# Reshaping a nanobody interface against ABC-three component system middle component 6

The starting design was a nanobody (VHH) of 120 residues, modelled against ABC-three component system middle component 6 from Flavobacteriaceae.

Target sequence: MITPTKHQNIVFNPLILGADILFMLRHKELTIEELFQNLKQTKNLDLDIFFDTLTYLWVIESIKIETNKITKTTDVPK

Starting nanobody sequence: QVQLQESGGGLVQPGGSLRLSCAASGSIYRYNAMGWYRQTPGNQRELVATILSRGRTIYADSLKGRFTISRENAENTVYLQMNSLKPEDTAIYYCKYEEISLLFGGETYWGQGTQVTVSS

Computed backbone of the complex, before any changes:
């Protein structure tokens, strides 16, 4: 089965998704649900990839999560 | 709701090896990360290695190549293989469990810590 990937969408790329998350947070705080819903509107978003990416950003401290609110870490301007 | 059991610490000579393990039990959420942080007196805890439930790994730059993190998802257990140990690796090593959910957000759990001492 060489083409099982026709159900996958390139917009689920974790590298691109991580950059999009940080861009959305550049000037504002969002809840986890708000972030997901906004990304879902412009991408065919997989929950597993979304949470994997969000957890990665959290572990490397690019974002902060308090309860369900997400902010971008501002220690290193980019 | 998550309990962490750590093992594998102890005293070892420079150049030696240790393997830490940490098992998580309780209400384990699908989207989580597990790993180790370490702390020396007077300093903040620093990341050693983390592995996400889907297998992505993160290492502190200075430790890559000497330490390897792995994960057994069926048992919710992570292992840290520490090779070529140096006196500066002496620290308390803490297991950390992190999870994120849409309804409850991020939650963090810490183990009690296990001492690793590298000296002759």
């Amino acid at each position: 089965m060489i083409t099982p990937t026709k159900h996958q969408n390139i917009v689920f790329n974790p590298l691109i998704l991580g950059a999009d998350i940080l861009f959305m947070l550049r000037h504002k705080e969002l809840t986890i649900e708000e972030l997901f819903q906004n990304l879902k509107q412009t991408k065919n978003l997989d929950l597993d990839i979304f949470f994997d990416t969000l957890t990665y950003l959290w572990v490397i401290e690019s974002i902060k999560i308090e309860t369900n609110k997400i902010t971008k870490t501002t220690d290193v301007p980019k | 709701q998550v309990q962490l059991q750590e093992s594998g610490g102890g005293l070892v000579q420079p150049g030696g090896s240790l393997r830490l393990s940490c098992a998580a039990s309780g209400s384990i959420y699908r989207y989580n990360a597990m790993g180790w942080y370490r702390q020396t007196p007077g300093n903040q805890r620093e990341l050693v290695a983390t592995i996400l439930s889907r297998g992505r790994t993160i290492y502190a730059d200075s430790l890559k190549g000497r330490f390897t993190i792995s994960r057994e998802n069926a048992e919710n257990t992570v292992y840290l293989q520490m090779n070529s140990l140096k006196p500066e690796d002496t620290a308390i090593y803490y297991c950390k469990y992190e999870e994120i959910s849409l309804l409850f957000g991020g939650e963090t759990y810490w183990g009690q810590g296990t001492q690793v001492t590298v000296s002759s």

All structures were computed rather than measured, and each change's effect on binding was likewise judged computationally. Numbering is sequential along each chain and follows no antibody scheme.

The nanobody sat on a mostly helical surface. In CDR1, R30 formed a salt bridge with target D48, while Y31 hydrogen-bonded to that aspartate and lay against target L47 and F51. In CDR2, R54 and R56 paired with target D48 and D52, respectively, and binder T50, L52 and I58 covered a patch including target T55, Y56, V59 and I60. In CDR3, E98 rested on target W58, binder I100 and L102 met hydrophobic residues around target F51, and binder G106 made a backbone-to-backbone hydrogen bond with target T67.

Each variant was built on, and compared with, the current lead: the best design up to that point.

## CDR2 and CDR3 along the target helices

L52D/G105P, in CDR2 and CDR3, was strongly disfavored by the calculation. Binder L52 had packed against target D52, T55 and Y56, whereas binder G105 had only grazed the target. The variant could not be placed reliably, so its contacts were unknown. An aspartate facing target D52 could be repelled, and proline could restrict the loop, but neither effect was isolated.

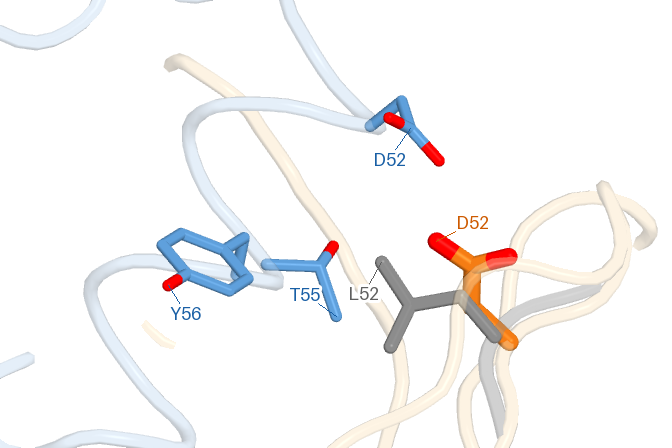
L52D laid onto the earlier design's pose, with the old side chain in gray, the new one in orange and target D52, T55 and Y56 in blue. These views use one predicted model apiece and draw its polar contacts as dashes; a bond that most other predictions lack is treated as absent in the text.

L102F, in CDR3, was predicted to boost binding. Leucine had contacted target I32, E33 and F51. Phenylalanine kept these neighbors and also reached target F36, L47 and F50, suggesting that its larger, flat ring filled an aromatic pocket that leucine had only partly occupied. This variant became the current lead.

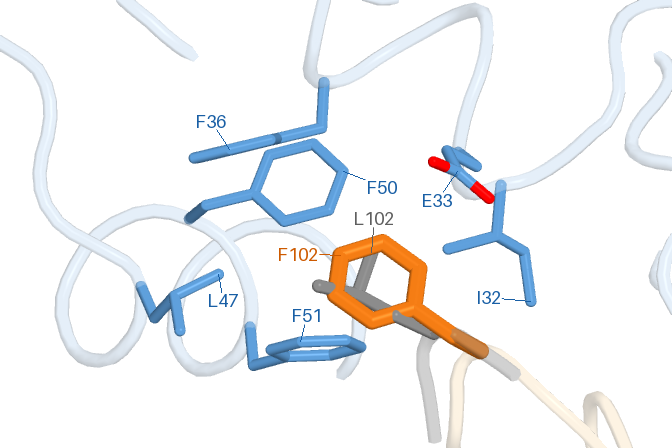
L102F among target I32, E33, F36, L47, F50 and F51.

With the CDR2 pair L52Q/R54K, the modelled interaction became much weaker. No dependable pose emerged to compare with leucine's packing on target T55 and Y56 or arginine's salt bridge to target D48. Glutamine is more polar than leucine, and lysine keeps arginine's charge but lacks its broad hydrogen-bonding group. Either difference may have mattered.

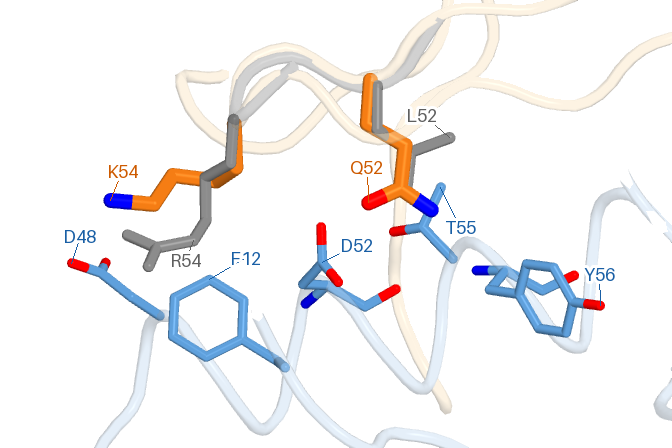
L52Q/R54K laid onto the earlier design's pose, beside target F12, D48, D52, T55 and Y56.

The CDR3 variant I100L/S101I was expected to be a weaker binder. Leucine met the same target residues as binder I100 had: F51, L54, T55, W58 and I65. Binder position 101 stayed peripheral, brushing target I32 but no longer F51. Such similar contacts did not explain the decline.

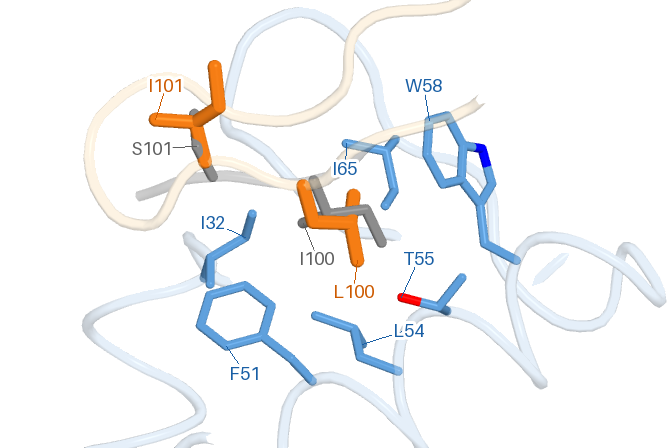
I100L/S101I with target I32, F51, L54, T55, W58 and I65.

Combining I58V in CDR2 with G106R in CDR3 was predicted to diminish binding sharply. Binder I58 had covered target Y56, V59 and I60, and binder G106 had bonded to the backbone of target T67. The variant had no trustworthy placement. Valine offers less nonpolar surface, and arginine may not tolerate a backbone geometry available to glycine.

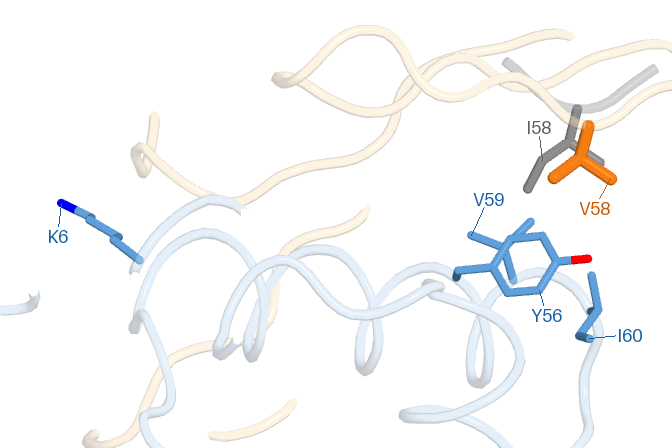
I58V near target K6, Y56, V59 and I60.

S101F/G106R, both in CDR3, was also heavily disfavored by the calculation, and its pose was uncertain. Bulky side chains replaced a serine that had skimmed target I32 and F51 and the glycine bonded to target T67. The recurrence of G106R cast suspicion on that substitution, although it was never tested alone.

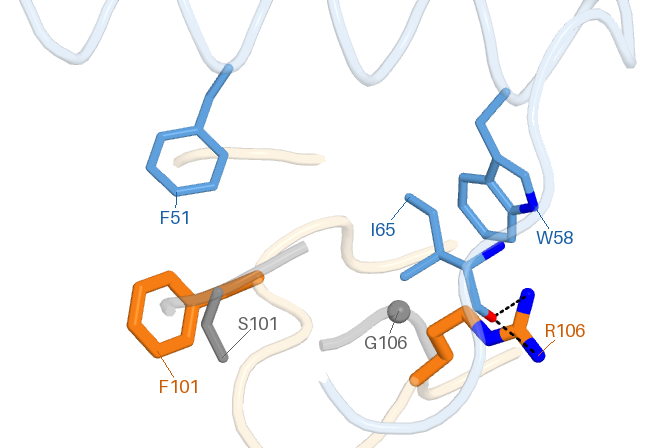
S101F/G106R with target F51, W58 and I65.

## CDR3 position 102 and the surrounding interface

L52K/F102A, spanning CDR2 and CDR3, made the modelled interaction far weaker. The complex could not be predicted with confidence. Alanine removed the ring that had reached target F36, L47 and F50, while lysine put a charge where leucine had lain against target Y56. Any attraction to nearby target D52 apparently could not offset the combined changes.

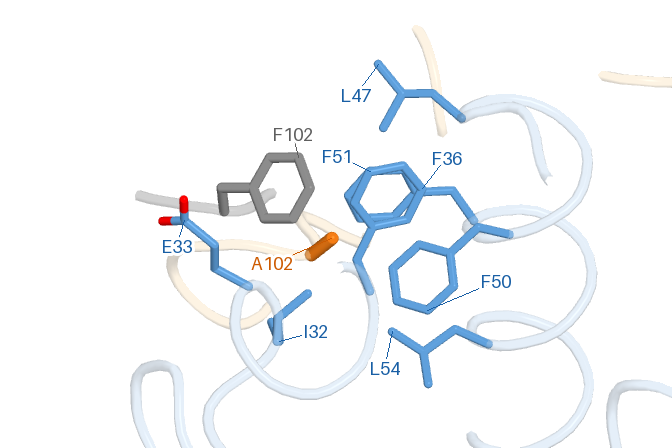
F102A laid onto the earlier design's pose, among target I32, E33, F36, L47, F50, F51 and L54.

The CDR3 pair I100Y/F102I was expected to give a much weaker binder, and it yielded no reliable pose. Binder I100 had sat among target F51, L54 and W58, with binder F102 in the adjoining pocket. Exchanging the aromatic and branched shapes may have crowded the first site and underfilled the second.

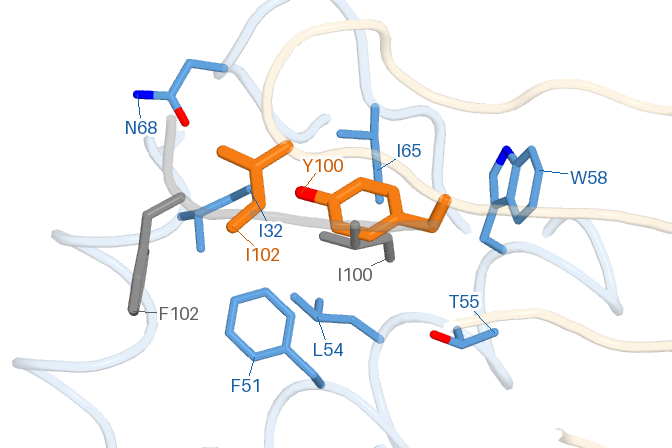
I100Y/F102I with target I32, F51, L54, T55, W58, I65 and N68.

F102N on its own was predicted to diminish binding. Asparagine only brushed target I32, E33, F51 and N68, and it lost the ring's contacts with target F36, L47 and F50. This isolated change supported the inference that the pocket rewards nonpolar bulk, which a short amide cannot supply.

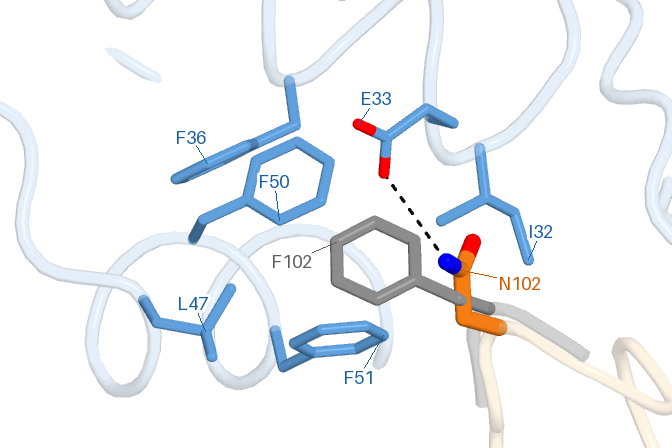
F102N among target I32, E33, F36, L47, F50 and F51.

R54K/F102Y was disfavored by the calculation. In CDR2, lysine still lay against target D48 and D52, but the salt bridge to D48 was gone. In CDR3, tyrosine kept target I32, E33 and F51 but did not reach F36, L47 or F50, perhaps because its hydroxyl was costly to bury. Either loss could have contributed, even though both substitutions looked conservative.

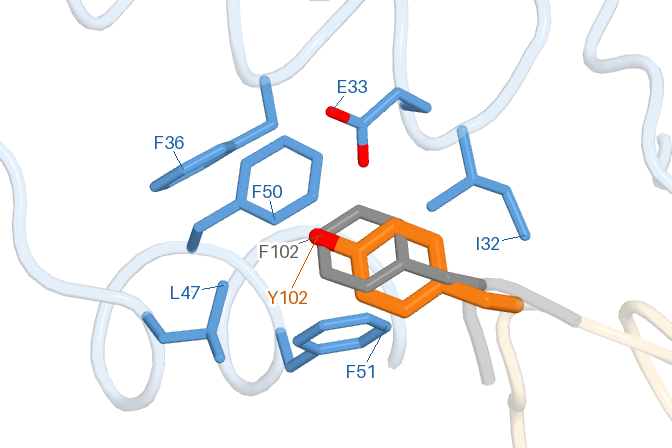
F102Y beside target I32, E33, F36, L47, F50 and F51.

## The flanks of CDR3 and the edge of CDR2

Y59T/E98T left predicted binding about the same, and it was not carried forward. Binder position 59, in CDR2, had no persistent target contact with either side chain. In CDR3, threonine leaned on target W58 as glutamate had, suggesting that this contact did not require a negative charge.

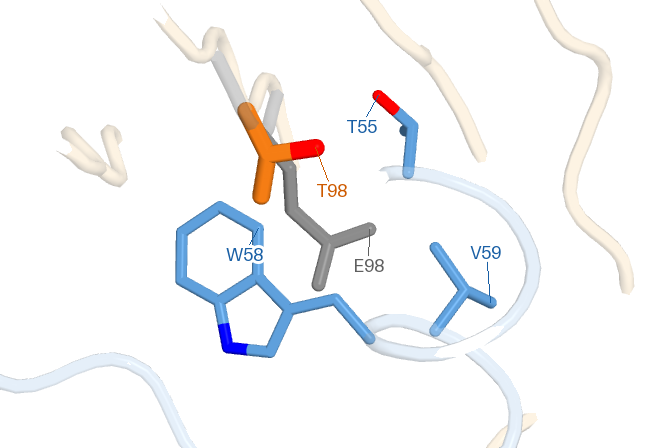
E98T near target T55, W58 and V59.

Y59R/G105N was predicted to diminish binding greatly. Binder position 59 again made no lasting contact. The new asparagine packed against target T67 and hydrogen-bonded to its backbone, but the bond between binder G106 and target T67 disappeared. The new bond may have displaced a more useful one, though an indirect effect of Y59R could not be excluded.

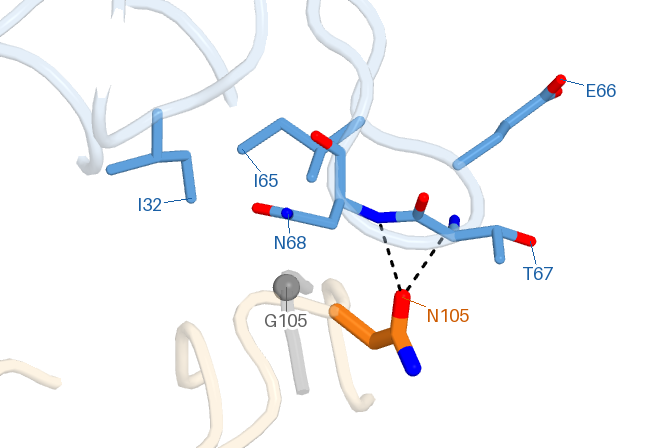
G105N with target I32, I65, E66, T67 and N68.

The CDR3 pair E98Q/L103E was favored by the calculation. Glutamine preserved the packing on target W58, and binder position 103 had no stable target contact before or after, so the contacts left the gain unexplained. A neutral amide may suit the tryptophan surface, but neutral threonine had brought no gain alongside Y59T. Both substitutions joined L102F in the current lead.

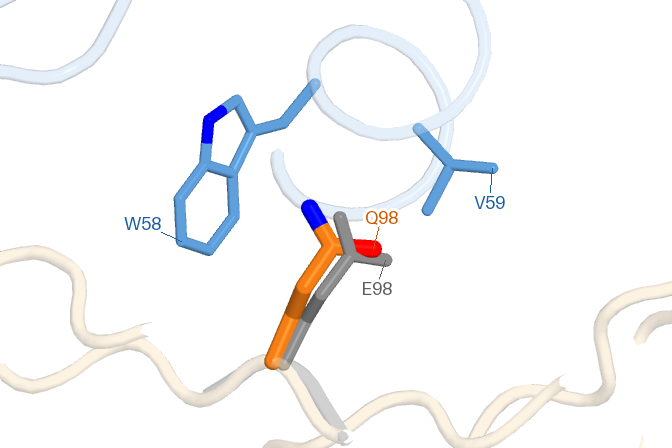
E98Q beside target W58 and V59.

## The hydrophobic surface and the acidic patch

With I58L/S101M, in CDR2 and CDR3, the modelled interaction became weaker. Leucine retained target Y56 and I60 but lost V59, while methionine grazed only target I32, where serine had also brushed F51. Isoleucine's branching may fit this patch better than leucine's, although the methionine could have shared responsibility.

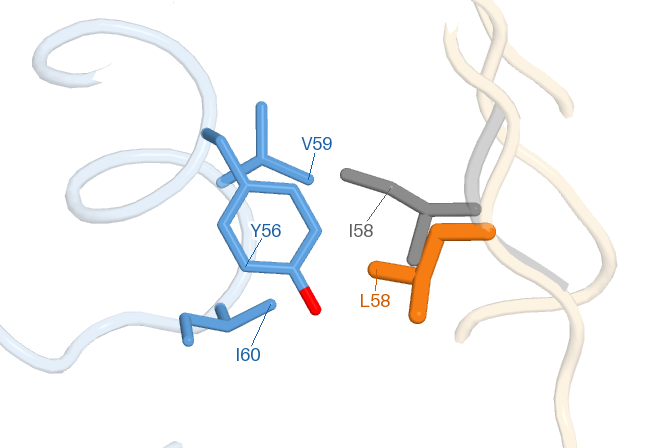
I58L against target Y56, V59 and I60.

Y31P/R54N, in CDR1 and CDR2, was expected to be a weaker binder. Proline packed against target F51 and D52 but lacked tyrosine's hydrogen bond to target D48. Asparagine exchanged arginine's salt bridge with target D48 for a hydrogen bond to target D52. Elsewhere, binder R30 and R56 lost their salt bridges, and binder L52 lost contact with target D52. These wider losses suggested that the residues around the acidic patch worked as a network.

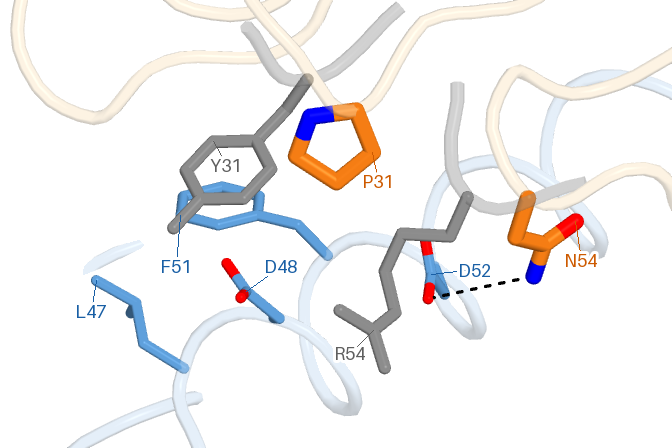
Y31P/R54N with target L47, D48, F51 and D52.

T50Y/F102L was disfavored by the calculation. In CDR2, the larger tyrosine contacted target V59 just as threonine had. In CDR3, returning to leucine gave up target F36 and L47. This agreed with the earlier isolated comparison of leucine and phenylalanine, and it left the effect of T50Y uncertain.

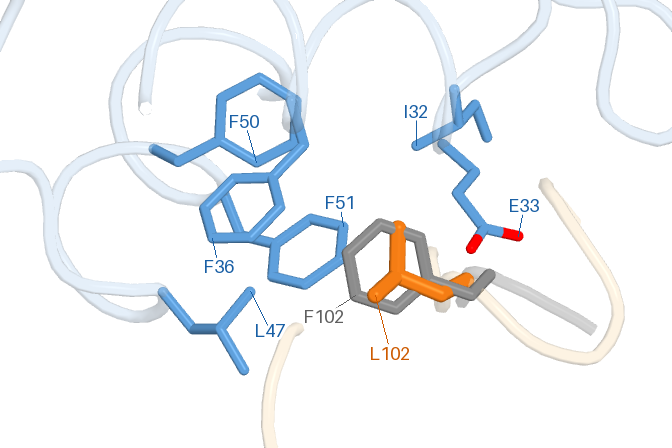
F102L among target I32, E33, F36, L47, F50 and F51.

E99Q/F104R, in CDR3, was predicted to boost binding and became the current lead. Before and after, binder position 99 only skimmed target W58, and binder position 104 only skimmed target T67. Binder I100 even lost its packing on target T55, W58 and I65, so the contacts did not account for the gain. Removing a negative charge and adding a positive one may have suited the target's acidic residues, but neither substitution was tested separately.

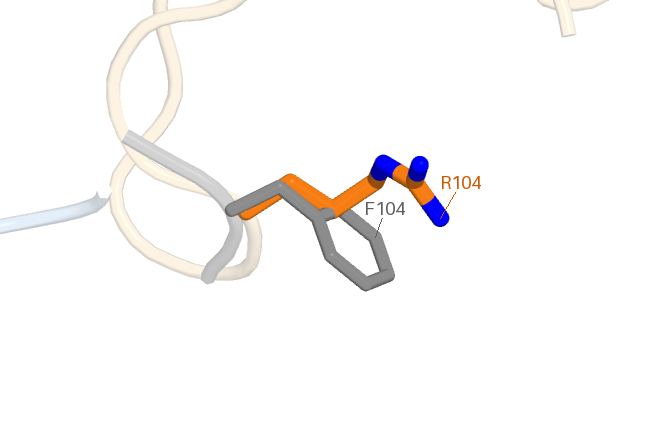
F104R, with no target residue close enough to be drawn.

## The whole interface

The best design overall carried E98Q/E99Q/L102F/L103E/F104R, all in CDR3. It was expected to be a much stronger binder than the starting design, and its interface was predicted with confidence.

Final nanobody sequence: QVQLQESGGGLVQPGGSLRLSCAASGSIYRYNAMGWYRQTPGNQRELVATILSRGRTIYADSLKGRFTISRENAENTVYLQMNSLKPEDTAIYYCKYQQISFERGGETYWGQGTQVTVSS

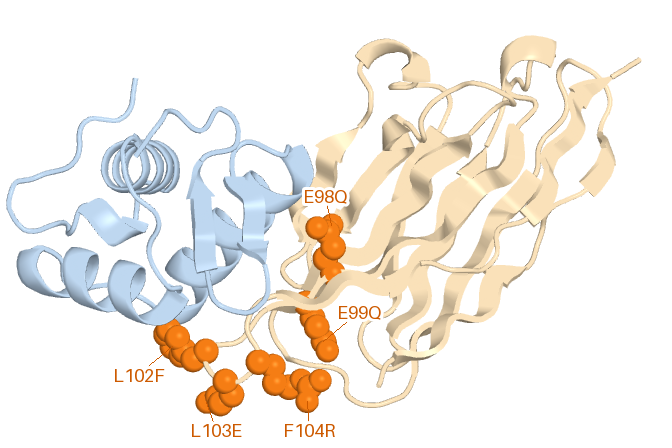
The whole final complex, with the target in pale blue, the binder in pale orange and the side chains that differ from the start as orange spheres.

Against this target, the predictions most clearly favored phenylalanine at binder position 102, in the pocket lined by target I32, F36, L47 and F51. They also favored keeping the branched nonpolar side chains of binder L52, I58 and I100, although those positions were only changed in pairs. At target D48 and D52, the preferred designs retained salt bridges from binder R30, R54 and R56 and a hydrogen bond from binder Y31. They also kept binder G105 and G106, along with the backbone bond to target T67. Binder Q98 with E103, and Q99 with R104, were favored as pairs, for reasons the contacts did not reveal.

The predictions argued against smaller or more polar residues at binder position 102. With the caution that paired substitutions require, they also argued against polar or charged residues at binder position 52, bulk at 101, replacing the glycines at 105 and 106, and giving up the salt bridges to the target's acidic patch.